# Editing a nanobody against anaerobic ribonucleoside-triphosphate reductase activating protein

Target, from Pseudomonadota: MKDVFIPIEPEVKDKPAEELLVGGVTRMTTIDFPDCLSAVVFIKGCPWKCVYCQNEDLQSREMNEGDGYVSWEYIDHFLDRRKGLIDGVVFSGGEPCVDPALPDAIKRVKEKGYKIGLHTGGMYPRRLRAILPYLDWVGLDIKAPLSDEAAYEKVVRRKGAAAKVRSSLEMLLEAGVSIETRTTVHPEYHTEEQILQLARELSDAGIETYALQIYRQPRGLPEEHLLERVGSDYPHEETLKTLESLFKKFIYRRS

Starting nanobody, numbered sequentially: EVQLVESGGGVVQPGGSLRLSCAASGFFSGFYLMYWYRQAAGIERELIASIFDDDTTRYVDSVKGRFTISRDNSENTMYLQMNSLRAEDTGLYYCTAYEEYEGESGLIKLKKYWGQGTLVTVSS

Predicted structure:
Amino acid sequence: MKDVFIPIEPEVKDKPAEELLVGGVTRMTTIDFPDCLSAVVFIKGCPWKCVYCQNEDLQSREMNEGDGYVSWEYIDHFLDRRKGLIDGVVFSGGEPCVDPALPDAIKRVKEKGYKIGLHTGGMYPRRLRAILPYLDWVGLDIKAPLSDEAAYEKVVRRKGAAAKVRSSLEMLLEAGVSIETRTTVHPEYHTEEQILQLARELSDAGIETYALQIYRQPRGLPEEHLLERVGSDYPHEETLKTLESLFKKFIYRRS
Amino acid sequence: EVQLVESGGGVVQPGGSLRLSCAASGFFSGFYLMYWYRQAAGIERELIASIFDDDTTRYVDSVKGRFTISRDNSENTMYLQMNSLRAEDTGLYYCTAYEEYEGESGLIKLKKYWGQGTLVTVSS
Repeated sequence: MKDVFIPIEPEVKDKPAEELLVGGVTRMTTIDFPDCLSAVVFIKGCPWKCVYCQNEDLQSREMNEGDGYVSWEYIDHFLDRRKGLIDGVVFSGGEPCVDPALPDAIKRVKEKGYKIGLHTGGMYPRRLRAILPYLDWVGLDIKAPLSDEAAYEKVVRRKGAAAKVRSSLEMLLEAGVSIETRTTVHPEYHTEEQILQLARELSDAGIETYALQIYRQPRGLPEEHLLERVGSDYPHEETLKTLESLFKKFIYRRS
Repeated sequence: EVQLVESGGGVVQPGGSLRLSCAASGFFSGFYLMYWYRQAAGIERELIASIFDDDTTRYVDSVKGRFTISRDNSENTMYLQMNSLRAEDTGLYYCTAYEEYEGESGLIKLKKYWGQGTLVTVSS
């Protein structure tokens, strides 16, 4: 199978939630689902190999000895105990839409009375369409200007990624689901002109909420997998002011 | 290092009873979730009962009403009371336990421990 021709949306039969591959959970967070005290379920697997992936240990679908495991039975019981204490559950990880058990898992969590959030790169528009009626909020990663397939490929290391993300974005906007678009940026991969280009594309498409996130070195990776730390001079204040002017809500995350 | 040790297996006649124990051989805190599995010859390992740290229990239909899982947290020991035993209950019985831990990224994960198994034979 060639990397450049890997089918992103193979036809896959749904599986029961018991088969969901979960690499870990966050039991409570205030920052992963706006205005919603939530838990996060981190699903294993991602078809991309982004140059600055924050969750490399979640890219594989394999159950390795060092990865840890979280059973659906744990999640099901945990959520039953947290009724009335948290409001939502976010599905995140690598790419949640890779997992054929995701639709059933979302349905069962929704049936418990939780709001449903999704963190996604948008690479599976058809799978996203199947779960869309259950979603209350989506965090959509935008890796590069959507009109620039080469810039997208440079970041995610897969051809055709921007087209898939455009399709997912259009679908989310048409459905009217609450959405935050966000980009993690690093000067080796994103010039300030590219940041402004992608931001204008999102603003023109009707996106109201955009988050700019500065690359931070992930823990637990070998030094050769790390990009240089981003200095305080990127992006310049003028770029931040322009971004603030383009969106009803602009969020700036620098750690 | 924590190890799980099963005991209480043996030979029993149909309709009889056995009580299995699963004890931790080292000190650990906070098993969140513990299971009993069984494996008959030529069959995949089957989950039969589970118990959570709040004493919530779950059973597969084939053992409901006959088997009772319990735990004694002060002794780090889990039990399986098996009543009304049938020939099809014959097999190797394993306990497992899951300990919550926080990985380097801050995510809660489970670490799994297995016992070596104890043999239950139901025959005349």

All structures and outcomes here are computed predictions, not measurements.

## The CDR loops around target Arg27, Tyr74 and His77

Q: Binder Leu33 grazes target Ser71, Gly103 has no stable contact, and Ile108 pairs backbones with target Val25 while touching target Arg27. What do Leu33Ile, Gly103Ser and Ile108Val do?

A: Predicted binding is stronger, and this mutant becomes the template, the design that receives subsequent edits. Val108 keeps the old contacts and Ser103 stays free. Ile33 now rests against target Tyr74, a plausible but unisolated source of the gain.

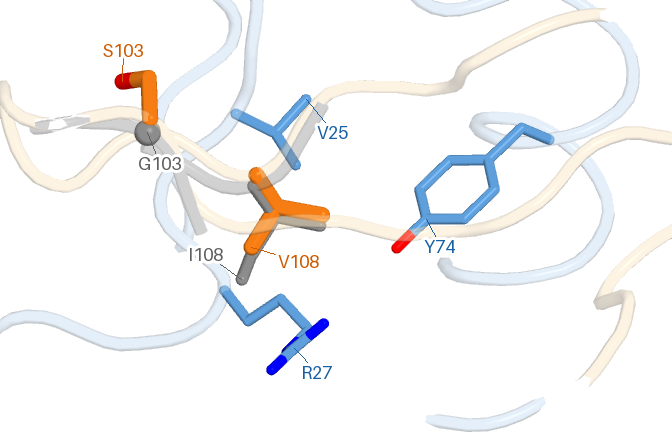
Ile108Val and Gly103Ser with target Val25, Arg27 and Tyr74 (old side chains gray, new ones orange, target blue). Each close-up shows one of several predicted models, with close polar atoms joined by dashes; the text counts only contacts that most of the models share.

Q: Binder Gly30 has no partner, Arg58 forms a salt bridge to target Asp76, and Glu100 bridges to target Arg27 and hydrogen-bonds to target Tyr74. How do Gly30Arg, Arg58Lys and Glu100Lys fare?

A: The mutant scores far below the template. Arg30 stays free and Lys58 keeps its bridge, but Lys100 puts positive charge beside target Arg27, probably turning attraction into repulsion.

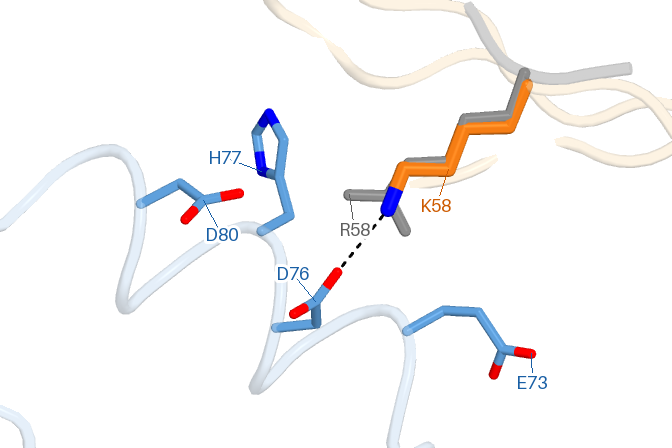
Arg58Lys with target Glu73, Asp76, His77 and Asp80.

Q: Binder Asp54 hydrogen-bonds to target His77 and bridges to target Arg81, while Glu104 brushes target Arg219 and Gly220. What follows from Asp54His and Glu104Leu?

A: The modelled interface deteriorates sharply. His54 hydrogen-bonds to target Arg81 without the charge pairing, and binder Tyr32 loses target Tyr74 and His77. These losses apparently outweigh gains such as Leu104's backbone bond to target Arg219.

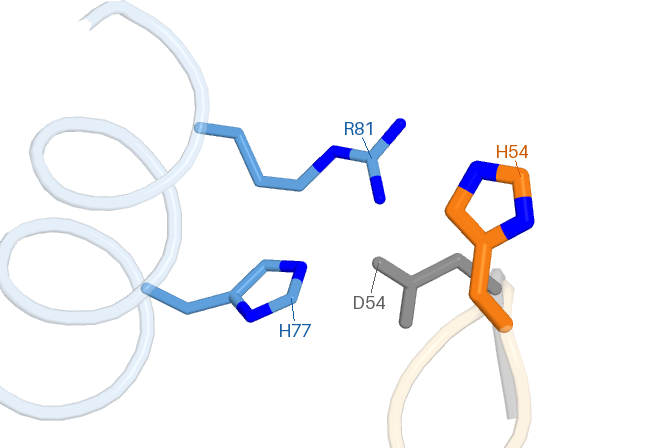
Asp54His with target His77 and Arg81.

Q: Binder Phe52 lies against target Glu73 and His77, and Glu100 holds target Arg27 and Tyr74. What about Phe52Glu with Glu100Ile?

A: Predicted binding is far weaker. No reliable pose emerges, so the new contacts are unknown. Placing an acid near target Glu73 and removing one near target Arg27 could both contribute.

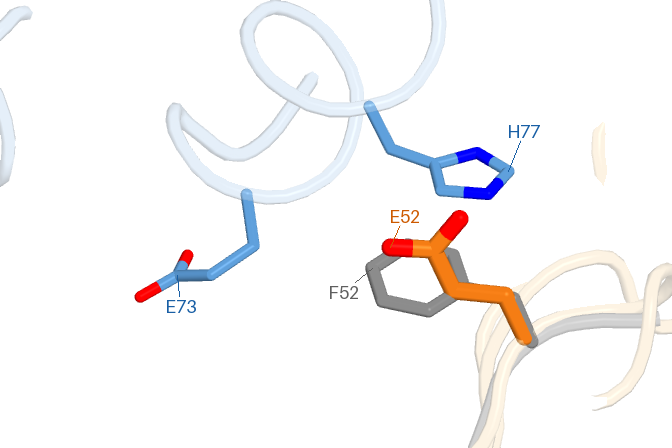
Phe52Glu, laid onto the template's pose, with target Glu73 and His77.

Q: Binder Thr56 touches target His77, and Glu104 skims target Arg219 and Gly220. What do Thr56Val and Glu104Ser change?

A: The pair is predicted to be harmless, though it is not kept. Val56, similar in shape to threonine, retains the contact, suggesting that the hydroxyl is dispensable. Ser104 adds a backbone hydrogen bond to target Arg219 without evident benefit.

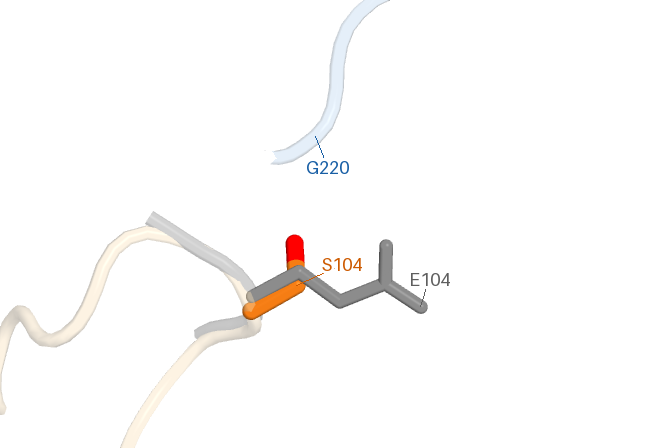
Glu104Ser with target Gly220.

Q: Binder Glu100 engages target Arg27 and Tyr74, while Glu104 grazes target Arg219 and Gly220. How does Glu100Leu with Glu104Ser compare?

A: It underperforms in silico. Leu100 still touches target Tyr74 but can form neither the hydrogen bond nor the salt bridge. Since Glu104Ser is tolerated in the previous mutant, the missing carboxylate is the likely cause.

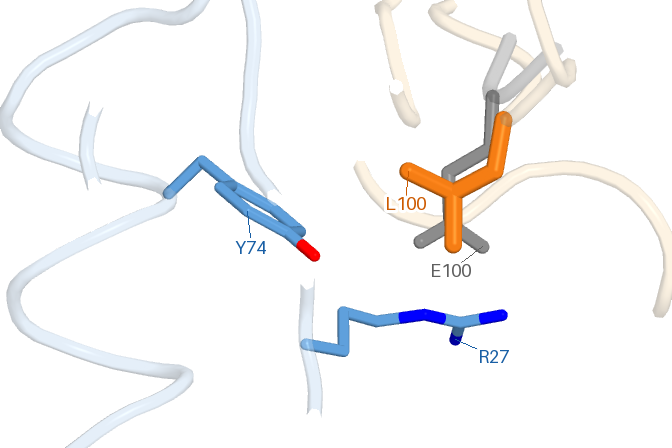
Glu100Leu with target Arg27 and Tyr74.

## The target's Glu73–Arg81 helix and the loop before it

Q: Binder Arg58 pairs with target Asp76, and Glu102 has no lasting contact. What comes of Arg58Lys and Glu102Ile?

A: The mutant scores about level with the template, which stays. Lys58 preserves the salt bridge and Ile102 remains free, so either positive side chain seems adequate for target Asp76.

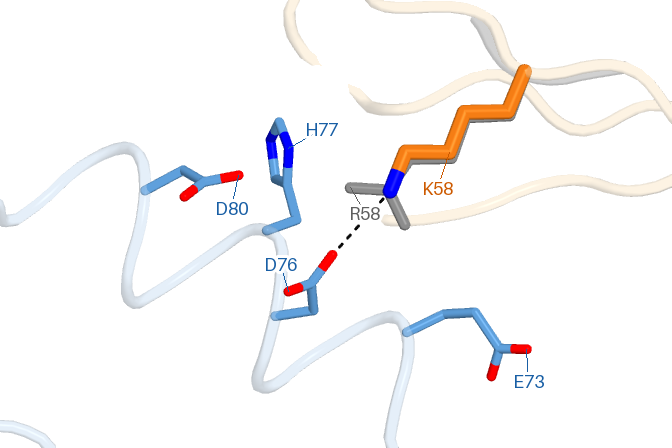
Arg58Lys with target Glu73, Asp76, His77 and Asp80.

Q: Binder Thr56 leans on target His77, and Tyr98 has no consistent partner. What happens with Thr56Val and Tyr98Glu?

A: The modelled interface improves greatly, making this the template. Glu98 hydrogen-bonds to target Tyr69 and Ser71, and Val56 keeps its contact. Binder Tyr32 also settles against target His77, while binder Ile33 and Arg58 reach target Glu73. Thr56Val appears earlier in a neutral mutant, so the gain probably comes from Glu98, whose carboxylate suits these hydroxyl-bearing loop residues.

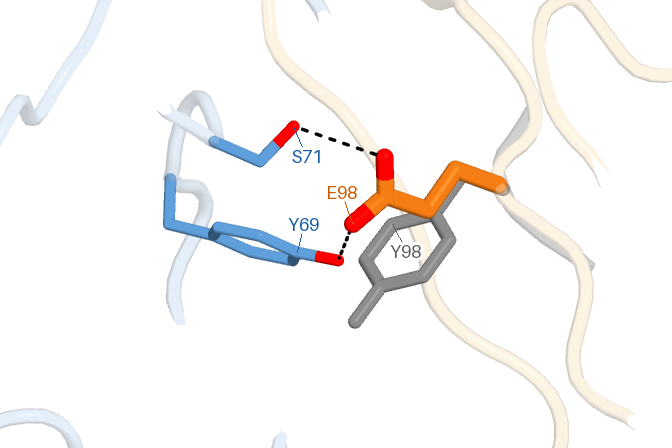
Tyr98Glu with target Tyr69 and Ser71.

Q: Binder Phe52 covers target Glu73 and His77, and Arg58 now bridges to target Glu73, Asp76 and Asp80. How do Phe52Gln and Arg58Lys perform?

A: Predicted binding is weaker. Gln52 touches only target His77, and Lys58 reaches only target Asp76. Losing either the aromatic face or arginine's broad charged group could explain the drop.

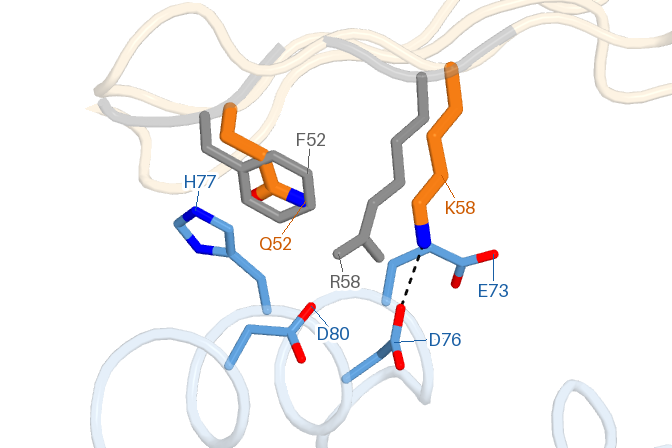
Arg58Lys and Phe52Gln with target Glu73, Asp76, His77 and Asp80.

Q: Binder Tyr35 rests on target Glu73, and Arg58 pairs with the helix's acids. What is the effect of Tyr35Phe and Arg58Tyr?

A: Together they are predicted to be harmful. Phe35 only grazes target Glu73, and Tyr58 finds no stable partner. A neutral ring probably suits this acidic patch poorly, though the hydroxyl lost at 35 may matter too.

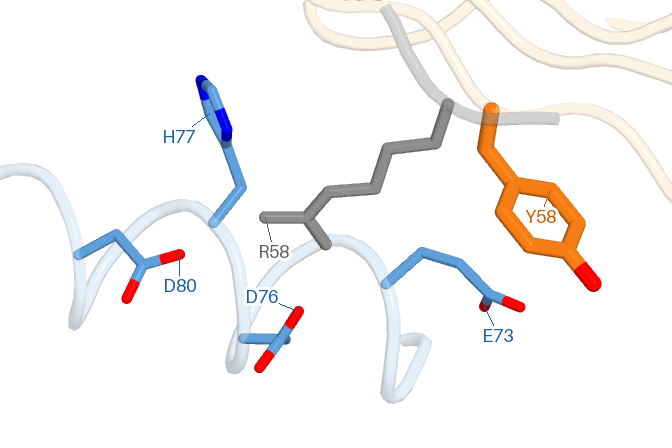
Arg58Tyr with target Glu73, Asp76, His77 and Asp80.

Q: Binder Asp53 forms a salt bridge to target Arg81, and Lys111 lacks a regular contact. Where do Asp53Asn and Lys111Arg lead?

A: The mutant outperforms the template in silico and replaces it. Asn53 merely brushes target His77 and Arg81, Arg111 stays free, and binder Lys109 gains contact with target Gly23. The contacts do not readily explain the gain, but this salt bridge appears dispensable.

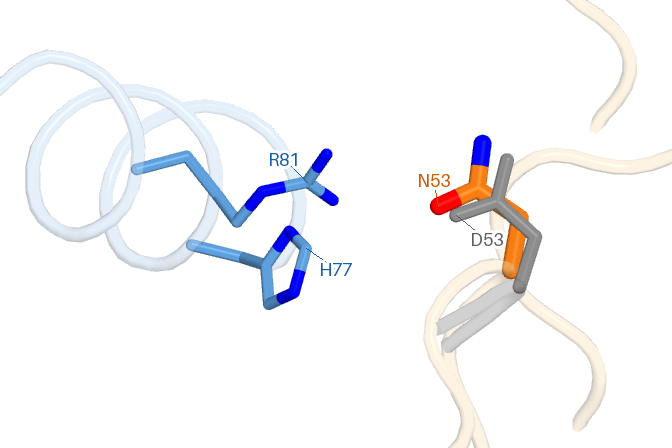
Asp53Asn with target His77 and Arg81.

Q: In this template, binder Ser50 has no firm contact, Phe52 meets target Glu73 and His77, and Val56 touches that histidine. What do Ser50Asp, Phe52Val and Val56Ala yield?

A: The modelled interface deteriorates. Asp50 hydrogen-bonds to target His77, but binder Tyr32 loses that residue and Ala56 scarcely reaches it. Val52 trades target Glu73 for target Arg81. The smaller side chains may fit the helix less well.

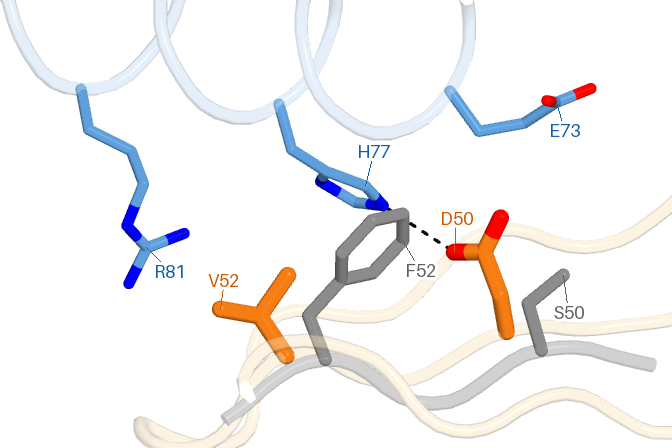
Phe52Val and Ser50Asp with target Glu73, His77 and Arg81.

Q: Binder Tyr32 lies against target Tyr74 and His77, hydrogen-bonding to the latter, and Phe52 contacts target Glu73 and His77. How does Tyr32Arg with Phe52Leu fare?

A: It scores far below the template. Arg32 retains only target Tyr74, and Leu52 only target His77. Aromatic rings seem better at spanning neighbouring helix turns, although the edits' effects cannot be separated.

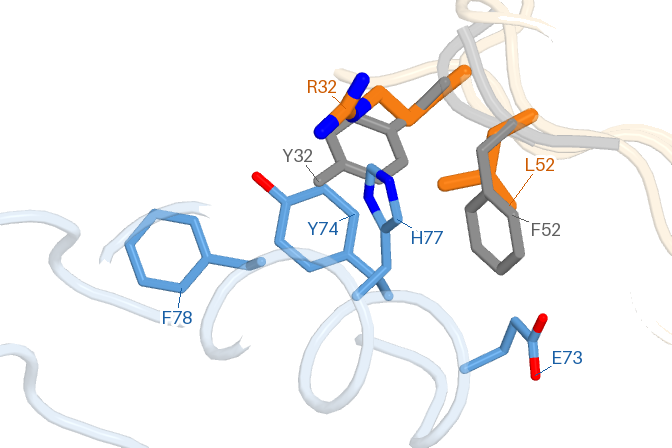
Tyr32Arg and Phe52Leu with target Glu73, Tyr74, His77 and Phe78.

## From the target's strands across to its helix

Q: Binder Leu107 sits on target Gly24 and Phe42. Leu110 pairs backbones with target Tyr69 and touches target Val70, Ser71 and Tyr74. What do Leu107Tyr and Leu110Ile do?

A: Predicted binding is weaker. Tyr107 adds contacts with target Asn55 and Leu58, but Ile110's backbone bond shifts to target Gly68, and binder Glu98 loses target Tyr69. Isoleucine's branching near the backbone may displace this stretch of CDR3.

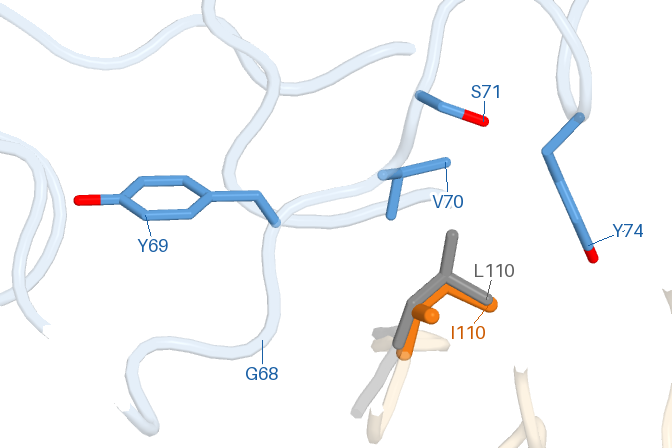
Leu110Ile with target Gly68, Tyr69, Val70, Ser71 and Tyr74.

Q: Binder Ser50 is unengaged, Asp54 holds target His77 and Arg81, and Arg58 bridges to target Asp76 and Asp80. What results from Ser50Tyr, Asp54Gln and Arg58His?

A: The combination is predicted to be very harmful. Tyr50 reaches target Glu73, but Gln54 and His58 both disengage, so lost charge pairing along the helix is the likely cost.

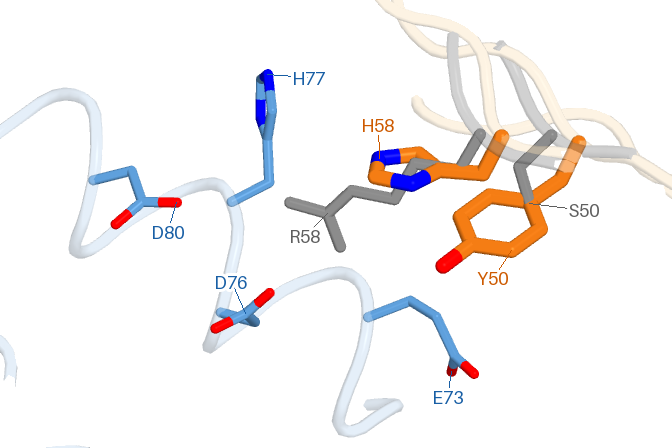
Arg58His and Ser50Tyr with target Glu73, Asp76, His77 and Asp80.

Q: Binder Tyr35 touches target Glu73, Glu100 engages target Arg27 and Tyr74, and Gly106 skims target Arg219. What about Tyr35Ile, Glu100Gln and Gly106Gln?

A: This mutant greatly underperforms in silico. Gln100 keeps target Tyr74 but not the salt bridge, Ile35 disengages, and Gln106 only brushes target Val25. Binder Lys109 also loses its bridge to target Asp57. The result fits a need for negative charge at 100 without isolating it.

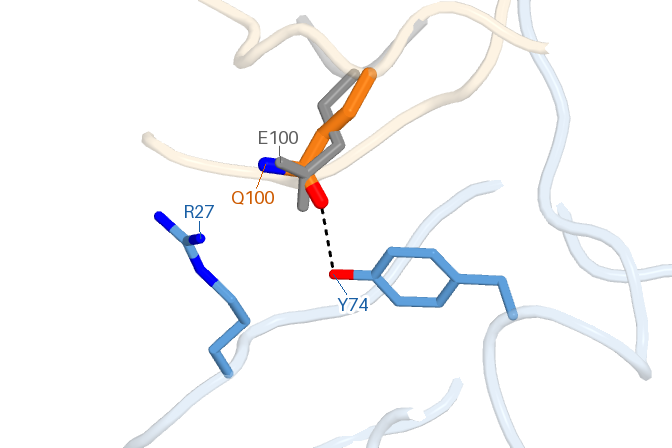
Glu100Gln with target Arg27 and Tyr74.

Q: Binder Tyr35 lies against target Glu73, and Ser50 has no stable partner. How do Tyr35Arg and Ser50Gly compare?

A: They score below the template. Arg35 hydrogen-bonds to target Ser71 while binder Glu98 loses its own bond there, suggesting competition. Gly50 stays free, and binder Ile33 loses target Glu73.

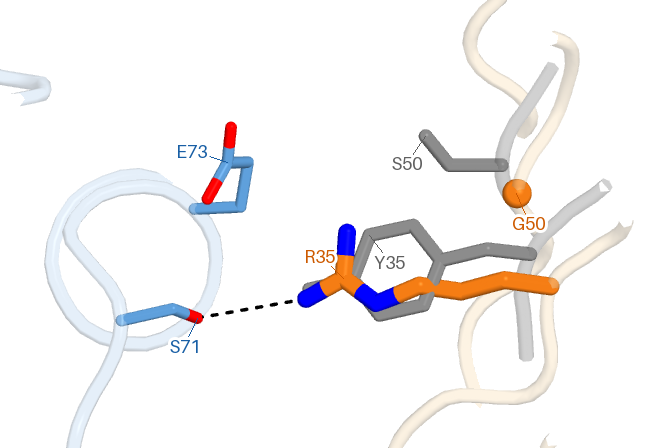
Tyr35Arg and Ser50Gly with target Ser71 and Glu73.

## The whole interface

The best design carries Leu33Ile, Asp53Asn, Thr56Val, Tyr98Glu, Gly103Ser, Ile108Val and Lys111Arg. It scores far above the start, with a confidently predicted interface.

Final nanobody: EVQLVESGGGVVQPGGSLRLSCAASGFFSGFYIMYWYRQAAGIERELIASIFNDDVTRYVDSVKGRFTISRDNSENTMYLQMNSLRAEDTGLYYCTAEEEYESESGLVKLRKYWGQGTLVTVSS

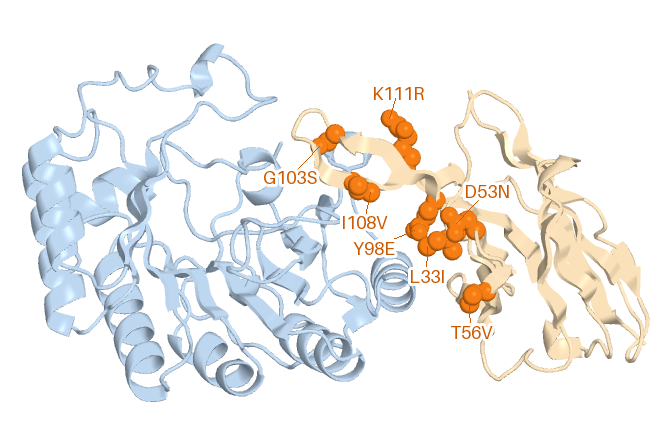
The final complex, with the target pale blue, the binder pale orange and side chains changed from the start as orange spheres.

The predictions favor matched charges: binder Glu100 at target Arg27, Asp54 at target Arg81, Arg58 at target Asp76 and Asp80, and Lys109 at target Asp57. They also favor a hydrogen-bond acceptor, binder Glu98, beside target Tyr69 and Ser71.

Against the target helix, the preferred binder surface combines aromatic Tyr32, Tyr35 and Phe52 with aliphatic Ile33 and Val56. In CDR3, Leu107, Val108 and Leu110 supply nonpolar packing, and the latter two pair backbones with target Val25 and Tyr69.

The predictions disfavor mutants that neutralize or reverse the charge at binder position 100, remove it at 54 or 58, replace those aromatic residues, or disturb Glu98 and Leu110. Most of this evidence comes from combined edits, in which new contacts often fail to offset the ones they displace.